The target is a DUF6477 family protein from Ruegeria. The site is largely helical, mixing charged and greasy side chains beside an exposed loop. Our binder is a nanobody, numbered sequentially along its chain. All structures and binding changes here are computed predictions, not observations.

Target sequence: MQDLMTMITTLHRPRLLARAAKFGALDYNRDRHLQRILGYGALPGTGAALIRLMEMEKEVNELRQEEDAGYSLVRHLVLLIALLGEAQLYQASRASHLN

Starting nanobody: QVQLVESGGGLVQAGDSLRLSCAASGRTSLLVSMAWFRQAPGKEREFVAAINRDDGSTYYADSVRGRFTISKDNAKNTVNLRMNSLKSEDTAIYYCAAKGPGTSYSLPSGDDYDYWGQGTQVTVSS

Predicted starting complex, target first:
């Protein structure tokens, strides 16, 4: 089974969108970014957050591919930033565990 | 992409109870919150209650706290509003609303809801 980082790095998104998301993720703060995305309530752990974010990002990307009027570039970017940010936290957690 | 259909409205007497339902269909995986709003004739639309789809956290307007209860059934993609101790002031069109992932504000407002139902009339006679 591919790990989550491989799944994320194999996403096929427009280069400008992917580049903007990488830049935005440099200042990722889960208490601000993820809380805004998911609304009020308890934040999930990073593994659960990744699964939920990937689910939502997939749906938004399908709206983009369908040229649906409901597609929001800002929403897509915000989801990608959080996805990358949580992926970094997930990877750091695994590295710490192995040490 | 998400469709919302309300049901359960009607004419009741003051003091009665009524249960509204909202069924969501389509790309429901995008939804993080569902809510009820209402609009009385000649008034602005106002927030009634909201529920977080993932953890079930609820939030109520002060005017309905203690009388109304919002609940969800994730298996059926429905949200319910049980309205007890109804007053004539509760007469309004009730709208189901749902929101996707938030984008830019520190706190969500009622204007952040992406999807809306057609509304169901609730009339409370004195």
């Amino acid at each position: 089974m591919q790990d989550l980082m491989t799944m994320i790095t194999t996403l096929h998104r427009p280069r400008l969108l992917a580049r903007a998301a990488k830049f935005g993720a440099l200042d990722y703060n889960r208490d601000r970014h993820l809380q805004r995305i998911l609304g009020y309530g308890a934040l999930p752990g990073t593994g659960a957050a990744l699964i939920r974010l990937m689910e939502m990002e997939k749906e938004v990307n399908e709206l983009r591919q369908e040229e649906d009027a409901g597609y929001s570039l800002v929403r897509h970017l915000v989801l990608l930033i959080a996805l990358l940010g949580e992926a970094q936290l997930y990877q750091a957690s695994r590295a710490s565990h192995l040490n | 992409q998400v469709q919302l259909v309300e049901s359960g409205g009607g004419l009741v007497q003051a003091g009665d109870s009524l249960r509204l339902s909202c069924a969501a269909s389509g790309r429901t995986s995008l939804l993080v919150s569902m809510a009820w709003f209402r609009q009385a004739p000649g008034k602005e639309r106002e927030f009634v209650a909201a529920i977080n789809r993932d953890d079930g956290s609820t939030y109520y307007a002060d005017s309905v706290r203690g009388r109304f209860t919002i609940s969800k059934d994730n298996a059926k993609n429905t949200v319910n509003l049980r309205m007890n101790s109804l007053k004539s002031e509760d007469t309004a069109i009730y709208y189901c609303a749902a929101k996707g992932p938030g984008t830019s504000y520190s706190l969500p407002s009622g204007d952040d809801y992406d999807y809306w139902g057609q509304g169901t009339q609730v009339t409370v006679s004195s």

Each candidate makes substitutions in the nanobody and is compared with the reference, the best design so far.

## Candidate 1

Problem: Arg27 in CDR1 forms salt bridges with target Glu59, Glu62 and Glu66. Ser29 hydrogen-bonds through its backbone to target Arg52, and Pro108 in CDR3 rests on target Tyr40. Do Arg27→Ser, Ser29→Asn and Pro108→Gly make the binder less sticky?

Solution: Yes, far less, by prediction, and no reliable pose emerges. Losing the charge facing three glutamates is a plausible cause, though untested alone.

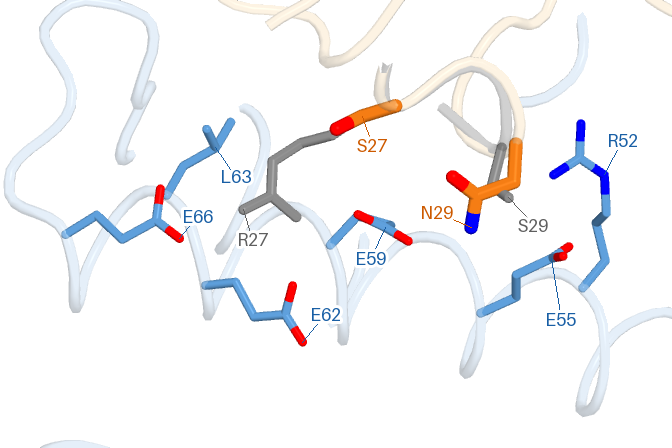
Arg27→Ser and Ser29→Asn overlaid on the earlier pose near target Glu59, Glu62 and Glu66, with old side chains gray, new ones orange and target residues blue. Each close-up shows one of several predicted models, with close polar atoms joined by dashes; the discussion ignores those that don't recur across predictions.

## Candidate 2

Problem: Gly100 in CDR3 only grazes target Arg75. How does Gly100→Leu change binding?

Solution: It leaves predicted binding about as is. Leucine leans on target Arg75 and binder Leu30 reaches target Val60, but the extra contact earns nothing evident. Glycine stays.

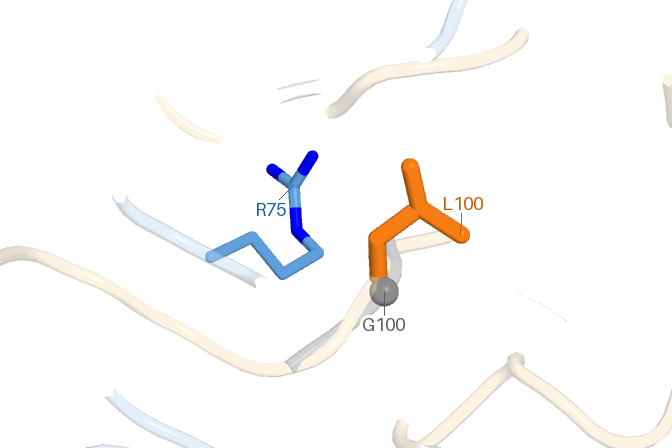
Gly100→Leu beside target Arg75.

## Candidate 3

Problem: Tyr59 in CDR2 has no lasting target contact, and Ser104 in CDR3 brushes target Arg36. Are Tyr59→Leu and Ser104→Arg neutral together?

Solution: No, they are predicted to be beneficial, and this becomes the reference. Binder Leu59 and Ser57 now lie against target Tyr40, although binder Asn52 loses a hydrogen bond to target Leu38. Arg104 remains peripheral, so better cover for the tyrosine ring is the likelier explanation.

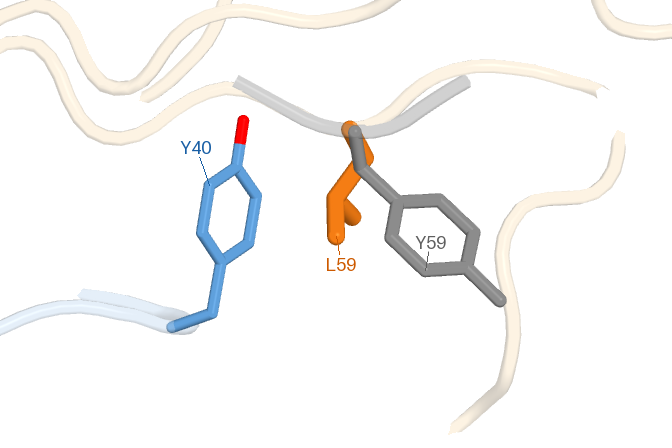
Tyr59→Leu beside target Tyr40.

## Candidate 4

Problem: Ser33 in CDR1 skims target Tyr40, to which Ala50 in CDR2 makes a backbone hydrogen bond. Pro101 in CDR3 nestles against target Met56, Arg75 and Leu79. Do Ser33→Ala, Ala50→Ile and Pro101→Ser reduce stickiness?

Solution: Yes, the predicted drop is large, with no dependable pose. Serine may suit proline's greasy niche poorly, or isoleucine may crowd its neighbours.

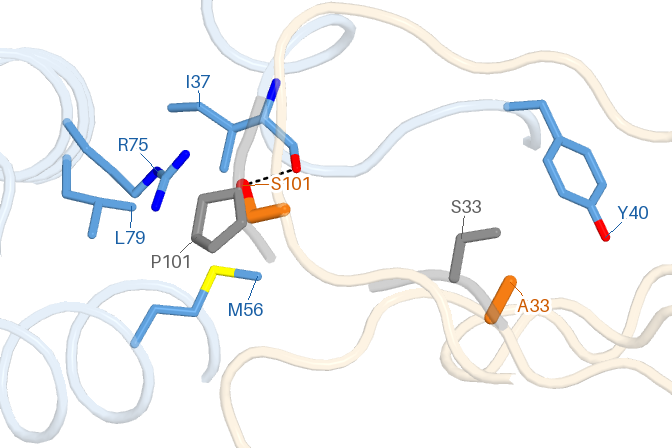
Pro101→Ser and Ser33→Ala with target Tyr40, Met56, Arg75 and Leu79.

## Candidate 5

Problem: Leu31 in CDR1 bonds through its backbone to target Arg52, Asn52 in CDR2 bonds to target Tyr40, and Pro101 occupies its niche. What do Leu31→Gln, Asn52→Thr and Pro101→Tyr do?

Solution: They erode predicted binding. Tyr101 adds contact with target Ile37 and Val60, and Thr52 still holds target Tyr40, but Gln31 loses its bond. So does binder Gly102, whose backbone paired with target Ile37. The large ring may displace its own loop.

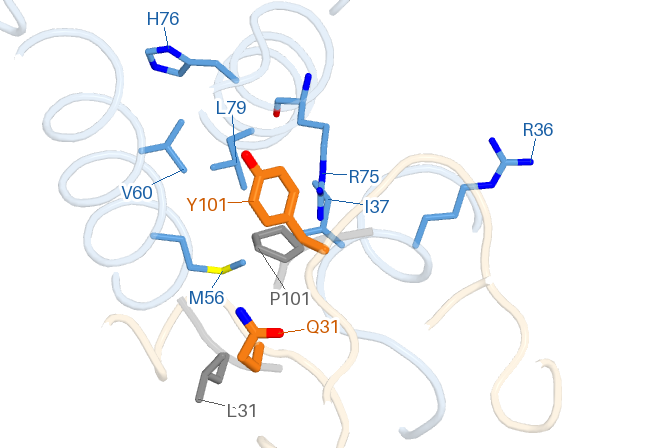
Pro101→Tyr and Leu31→Gln with target Ile37, Met56, Val60, Arg75 and Leu79.

## Candidate 6

Problem: Leu30 in CDR1 sits against target Met56 and Glu59. In CDR3, Gly102 pairs with target Ile37, and Thr103 touches target Val74 and Arg75. Is combining Leu30→Phe, Gly102→Pro and Thr103→Gly neutral?

Solution: No, it is computed to be highly detrimental, leaving the pose uncertain. Proline restricts the backbone and lacks an amide hydrogen, which could spoil the pairing, but any of the three may contribute.

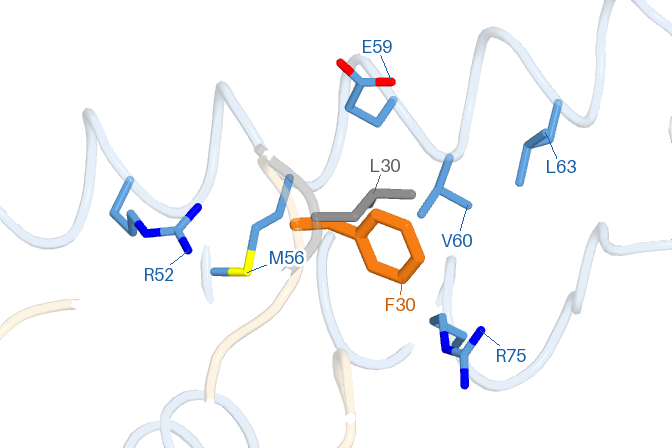
Leu30→Phe near target Met56, Glu59 and Val60.

## Candidate 7

Problem: Leu30 lies against target Met56 and Glu59. Does Leu30→Ser alone make the binder less sticky?

Solution: Yes, predicted binding weakens. Serine still touches both and adds hydrogen bonds to target Glu59, but binder Arg27 loses its salt bridge to that glutamate. The new bonds apparently cannot replace the bridge and leucine's hydrophobic bulk.

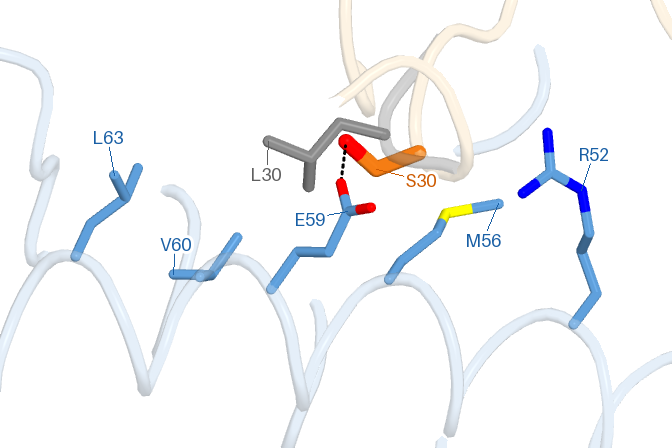
Leu30→Ser beside target Met56 and Glu59.

## Candidate 8

Problem: Asp114 in CDR3 forms a salt bridge with target Arg75. How does Asp114→Glu affect binding?

Solution: It boosts predicted binding and becomes the reference. The bridge persists, and binder Gln1 gains contact with target Leu63. Glutamate's extra carbon may let the charges meet more comfortably.

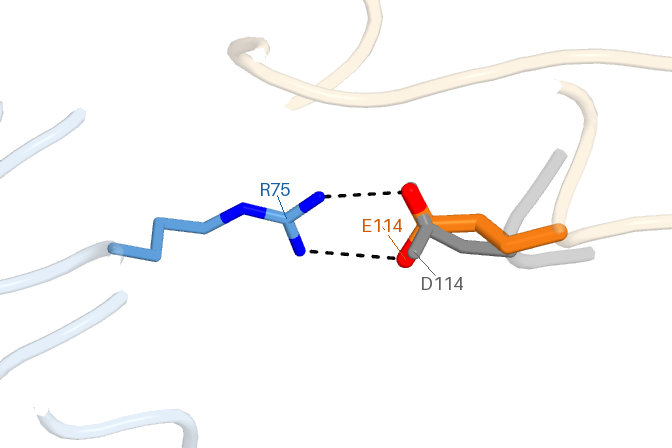
Asp114→Glu beside target Arg75.

## Candidate 9

Problem: Leu30 and Pro101 share target Met56, while Gly102 bonds to target Ile37. Are Leu30→Ile, Pro101→Asn and Gly102→Glu neutral?

Solution: No, the modelled harm is severe, and no trustworthy pose results. Two polar side chains may fit badly on this greasy patch, though the isoleucine could also matter.

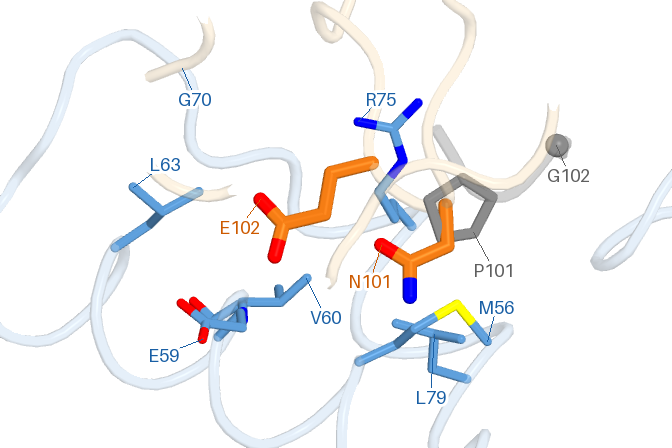
Pro101→Asn and Gly102→Glu overlaid on the earlier pose near target Met56, Arg75 and Leu79.

## Candidate 10

Problem: Leu30→Ile and Pro101→Leu keep both residues touching target Met56 hydrophobic. Is the binder less sticky?

Solution: Yes, much less in the prediction, again without a credible pose. Greasiness alone seems insufficient: leucine's branching, proline's rigid ring or both may be needed.

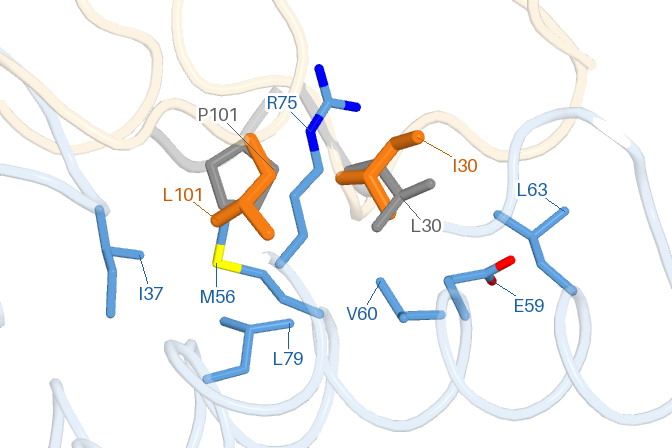
Pro101→Leu and Leu30→Ile with target Met56, Glu59, Arg75 and Leu79.

## Candidate 11

Problem: Ser29 touches target Glu55 and Glu59, hydrogen-bonding to the former and, through its backbone, to target Arg52. What does Ser29→Ala do?

Solution: Predicted binding hardly moves. Only the bond to target Glu55 disappears, suggesting the hydroxyl is dispensable. The reference is unchanged.

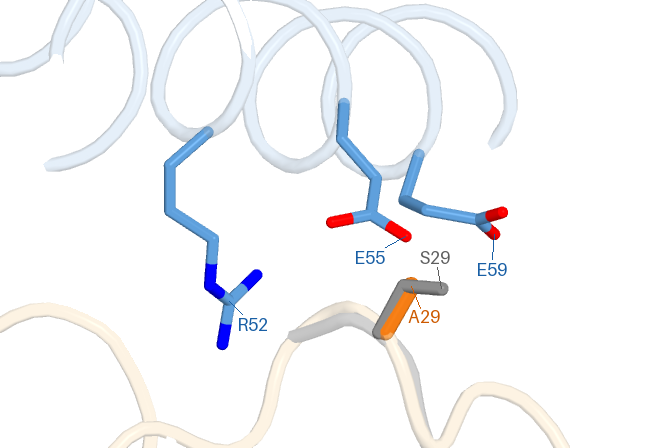
Ser29→Ala with target Arg52, Glu55 and Glu59.

## Candidate 12

Problem: Ser57 in CDR2 rests against target Tyr40. Is Ser57→Tyr neutral?

Solution: No, it is predicted to be detrimental. The new ring meets target Gly41 instead, perhaps because it is too large for serine's place.

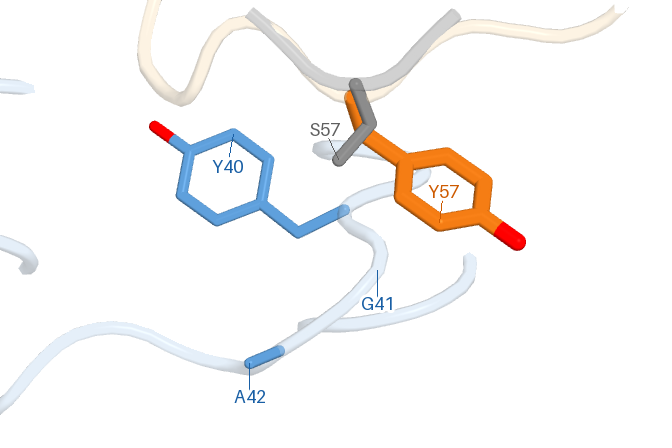
Ser57→Tyr with target Tyr40, Gly41 and Ala42.

## Candidate 13

Problem: Thr58 in CDR2 and Tyr105 in CDR3 lightly touch target Tyr40 and Arg36, respectively, while Glu114 pairs with target Arg75. Do Thr58→Phe, Tyr105→Gln and Glu114→Trp lower stickiness?

Solution: Yes, sharply, as modelled. Phe58 stays marginal, and neither Gln105 nor Trp114 keeps a lasting contact. The lost salt bridge is the leading suspect.

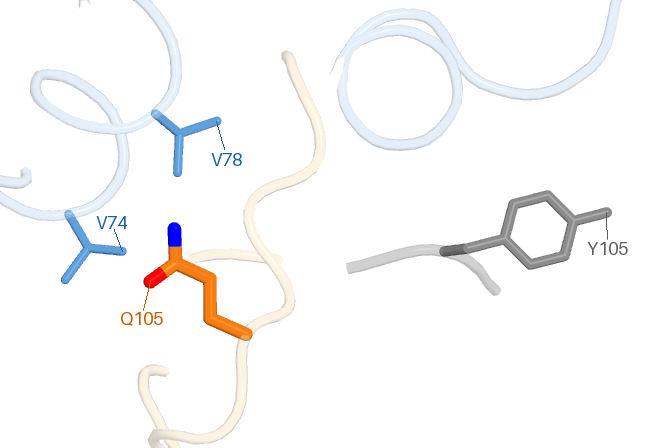
Tyr105→Gln near target Val74 and Val78, with the old binder overlaid on the new pose.

## Candidate 14

Problem: Leu31 bonds to target Arg52, Leu59 covers target Tyr40, and Arg104 grazes target Arg36. How do Leu31→Met, Leu59→Pro and Arg104→Ser change binding?

Solution: They greatly erode predicted binding, and the pose becomes unreliable. Serine at 104 was tolerated at the start, so suspicion falls on the other two, particularly proline, which could distort its strand.

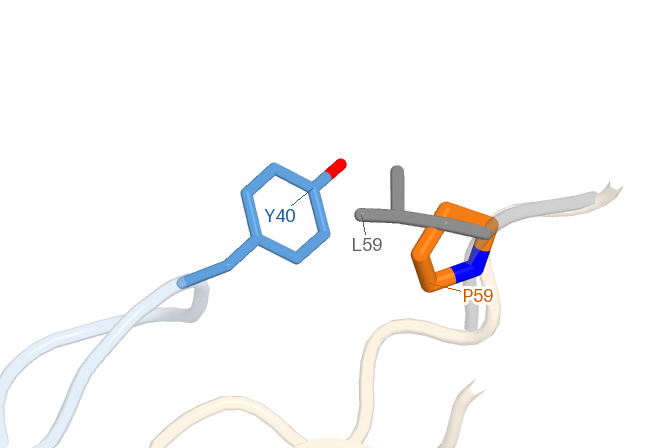
Leu59→Pro overlaid on the earlier pose beside target Tyr40.

## Candidate 15

Problem: Ser29 bonds to target Glu55, Gly100 skims target Ile37 and Arg75, and Pro101 makes a backbone bond to that arginine. Are Ser29→Arg, Gly100→Leu and Pro101→Phe neutral?

Solution: No, the predicted effect is detrimental. Arg29 gains a salt bridge with target Glu55, and Phe101 reaches target Ile37 and Val60 but loses the backbone bond. Leu100, roughly neutral alone, again meets target Arg75. Proline's shape may matter more than added contact.

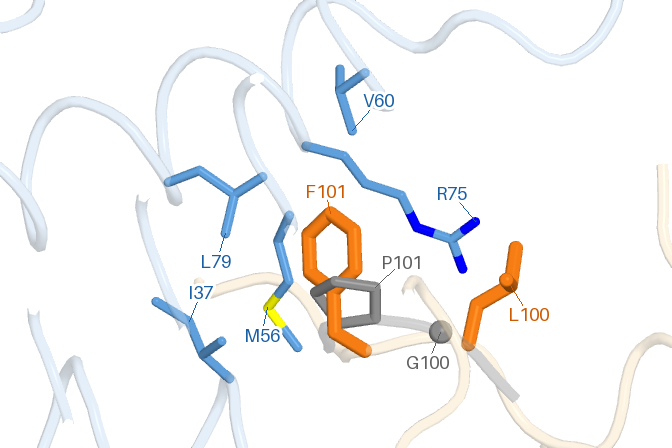
Pro101→Phe and Gly100→Leu with target Ile37, Met56, Val60, Arg75 and Leu79.

## Candidate 16

Problem: Ser29 bonds to target Glu55. In CDR2, Asn52 and Asp55 bond to the backbones of target Tyr40 and Ala42, respectively. Do Ser29→Ala, Asn52→Tyr and Asp55→Ser make the binder less sticky?

Solution: No, it is predicted to become stickier, and all three are kept. Tyr52 lies over target Gly39 and Tyr40, Ser55 takes up the bond to that tyrosine's backbone, and binder Arg53 gains a salt bridge with target Glu55. Ala29 was about neutral alone, so the CDR2 pair probably supplies the gain.

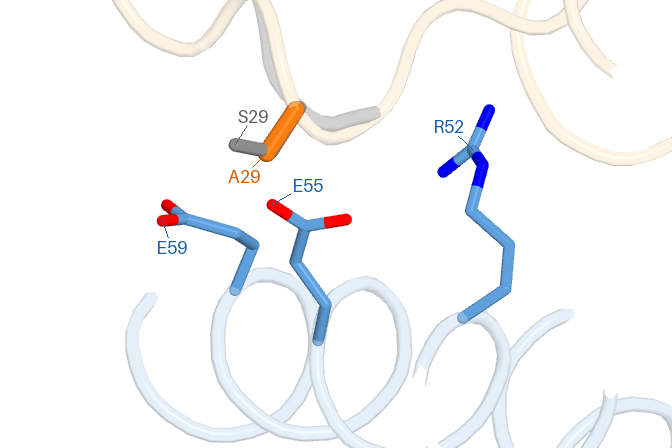
Ser29→Ala beside target Arg52, Glu55 and Glu59.

## What the target wants

Candidate 16 is the best overall, with a confidently modelled interface and far better predicted binding than the start. It carries Ser29→Ala, Asn52→Tyr, Asp55→Ser, Tyr59→Leu, Ser104→Arg and Asp114→Glu.

Final nanobody: QVQLVESGGGLVQAGDSLRLSCAASGRTALLVSMAWFRQAPGKEREFVAAIYRDSGSTLYADSVRGRFTISKDNAKNTVNLRMNSLKSEDTAIYYCAAKGPGTRYSLPSGDDYEYWGQGTQVTVSS

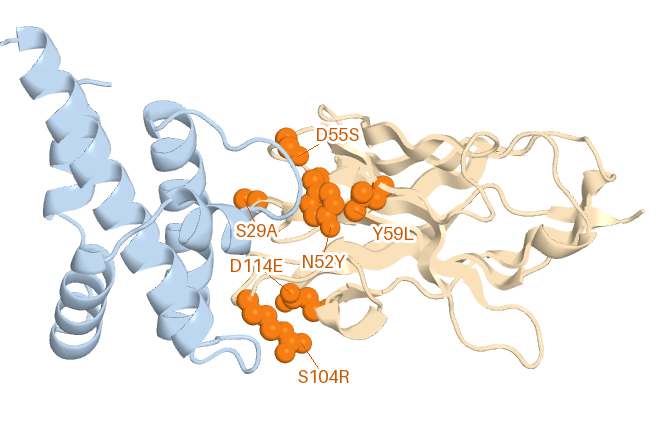
The final complex, target pale blue and binder pale orange, with side chains that differ from the start as orange spheres.

The predictions favor matched charges: binder Arg27 facing target Glu59, Glu62 and Glu66, binder Arg53 and Asp54 facing target Glu55 and Arg52, and glutamate rather than aspartate at binder position 114 facing target Arg75.

Around target Met56, they favor binder Leu30 and Pro101, with Gly102 pairing its backbone to target Ile37. Around target Tyr40, they favor aromatic Tyr52, hydrophobic Leu59 and small serines at binder positions 55 and 57. Binder positions 29 and 100 have some latitude.

They disfavor serine at binder position 30 and tyrosine at 57. Replacing Pro101 or Gly102, removing the charge at 27 or 114, and adding proline at 59 also look risky, though each was tried only alongside other substitutions. Extra contacts seem a poor trade when they cost an existing salt bridge or unsettle the CDR3 backbone.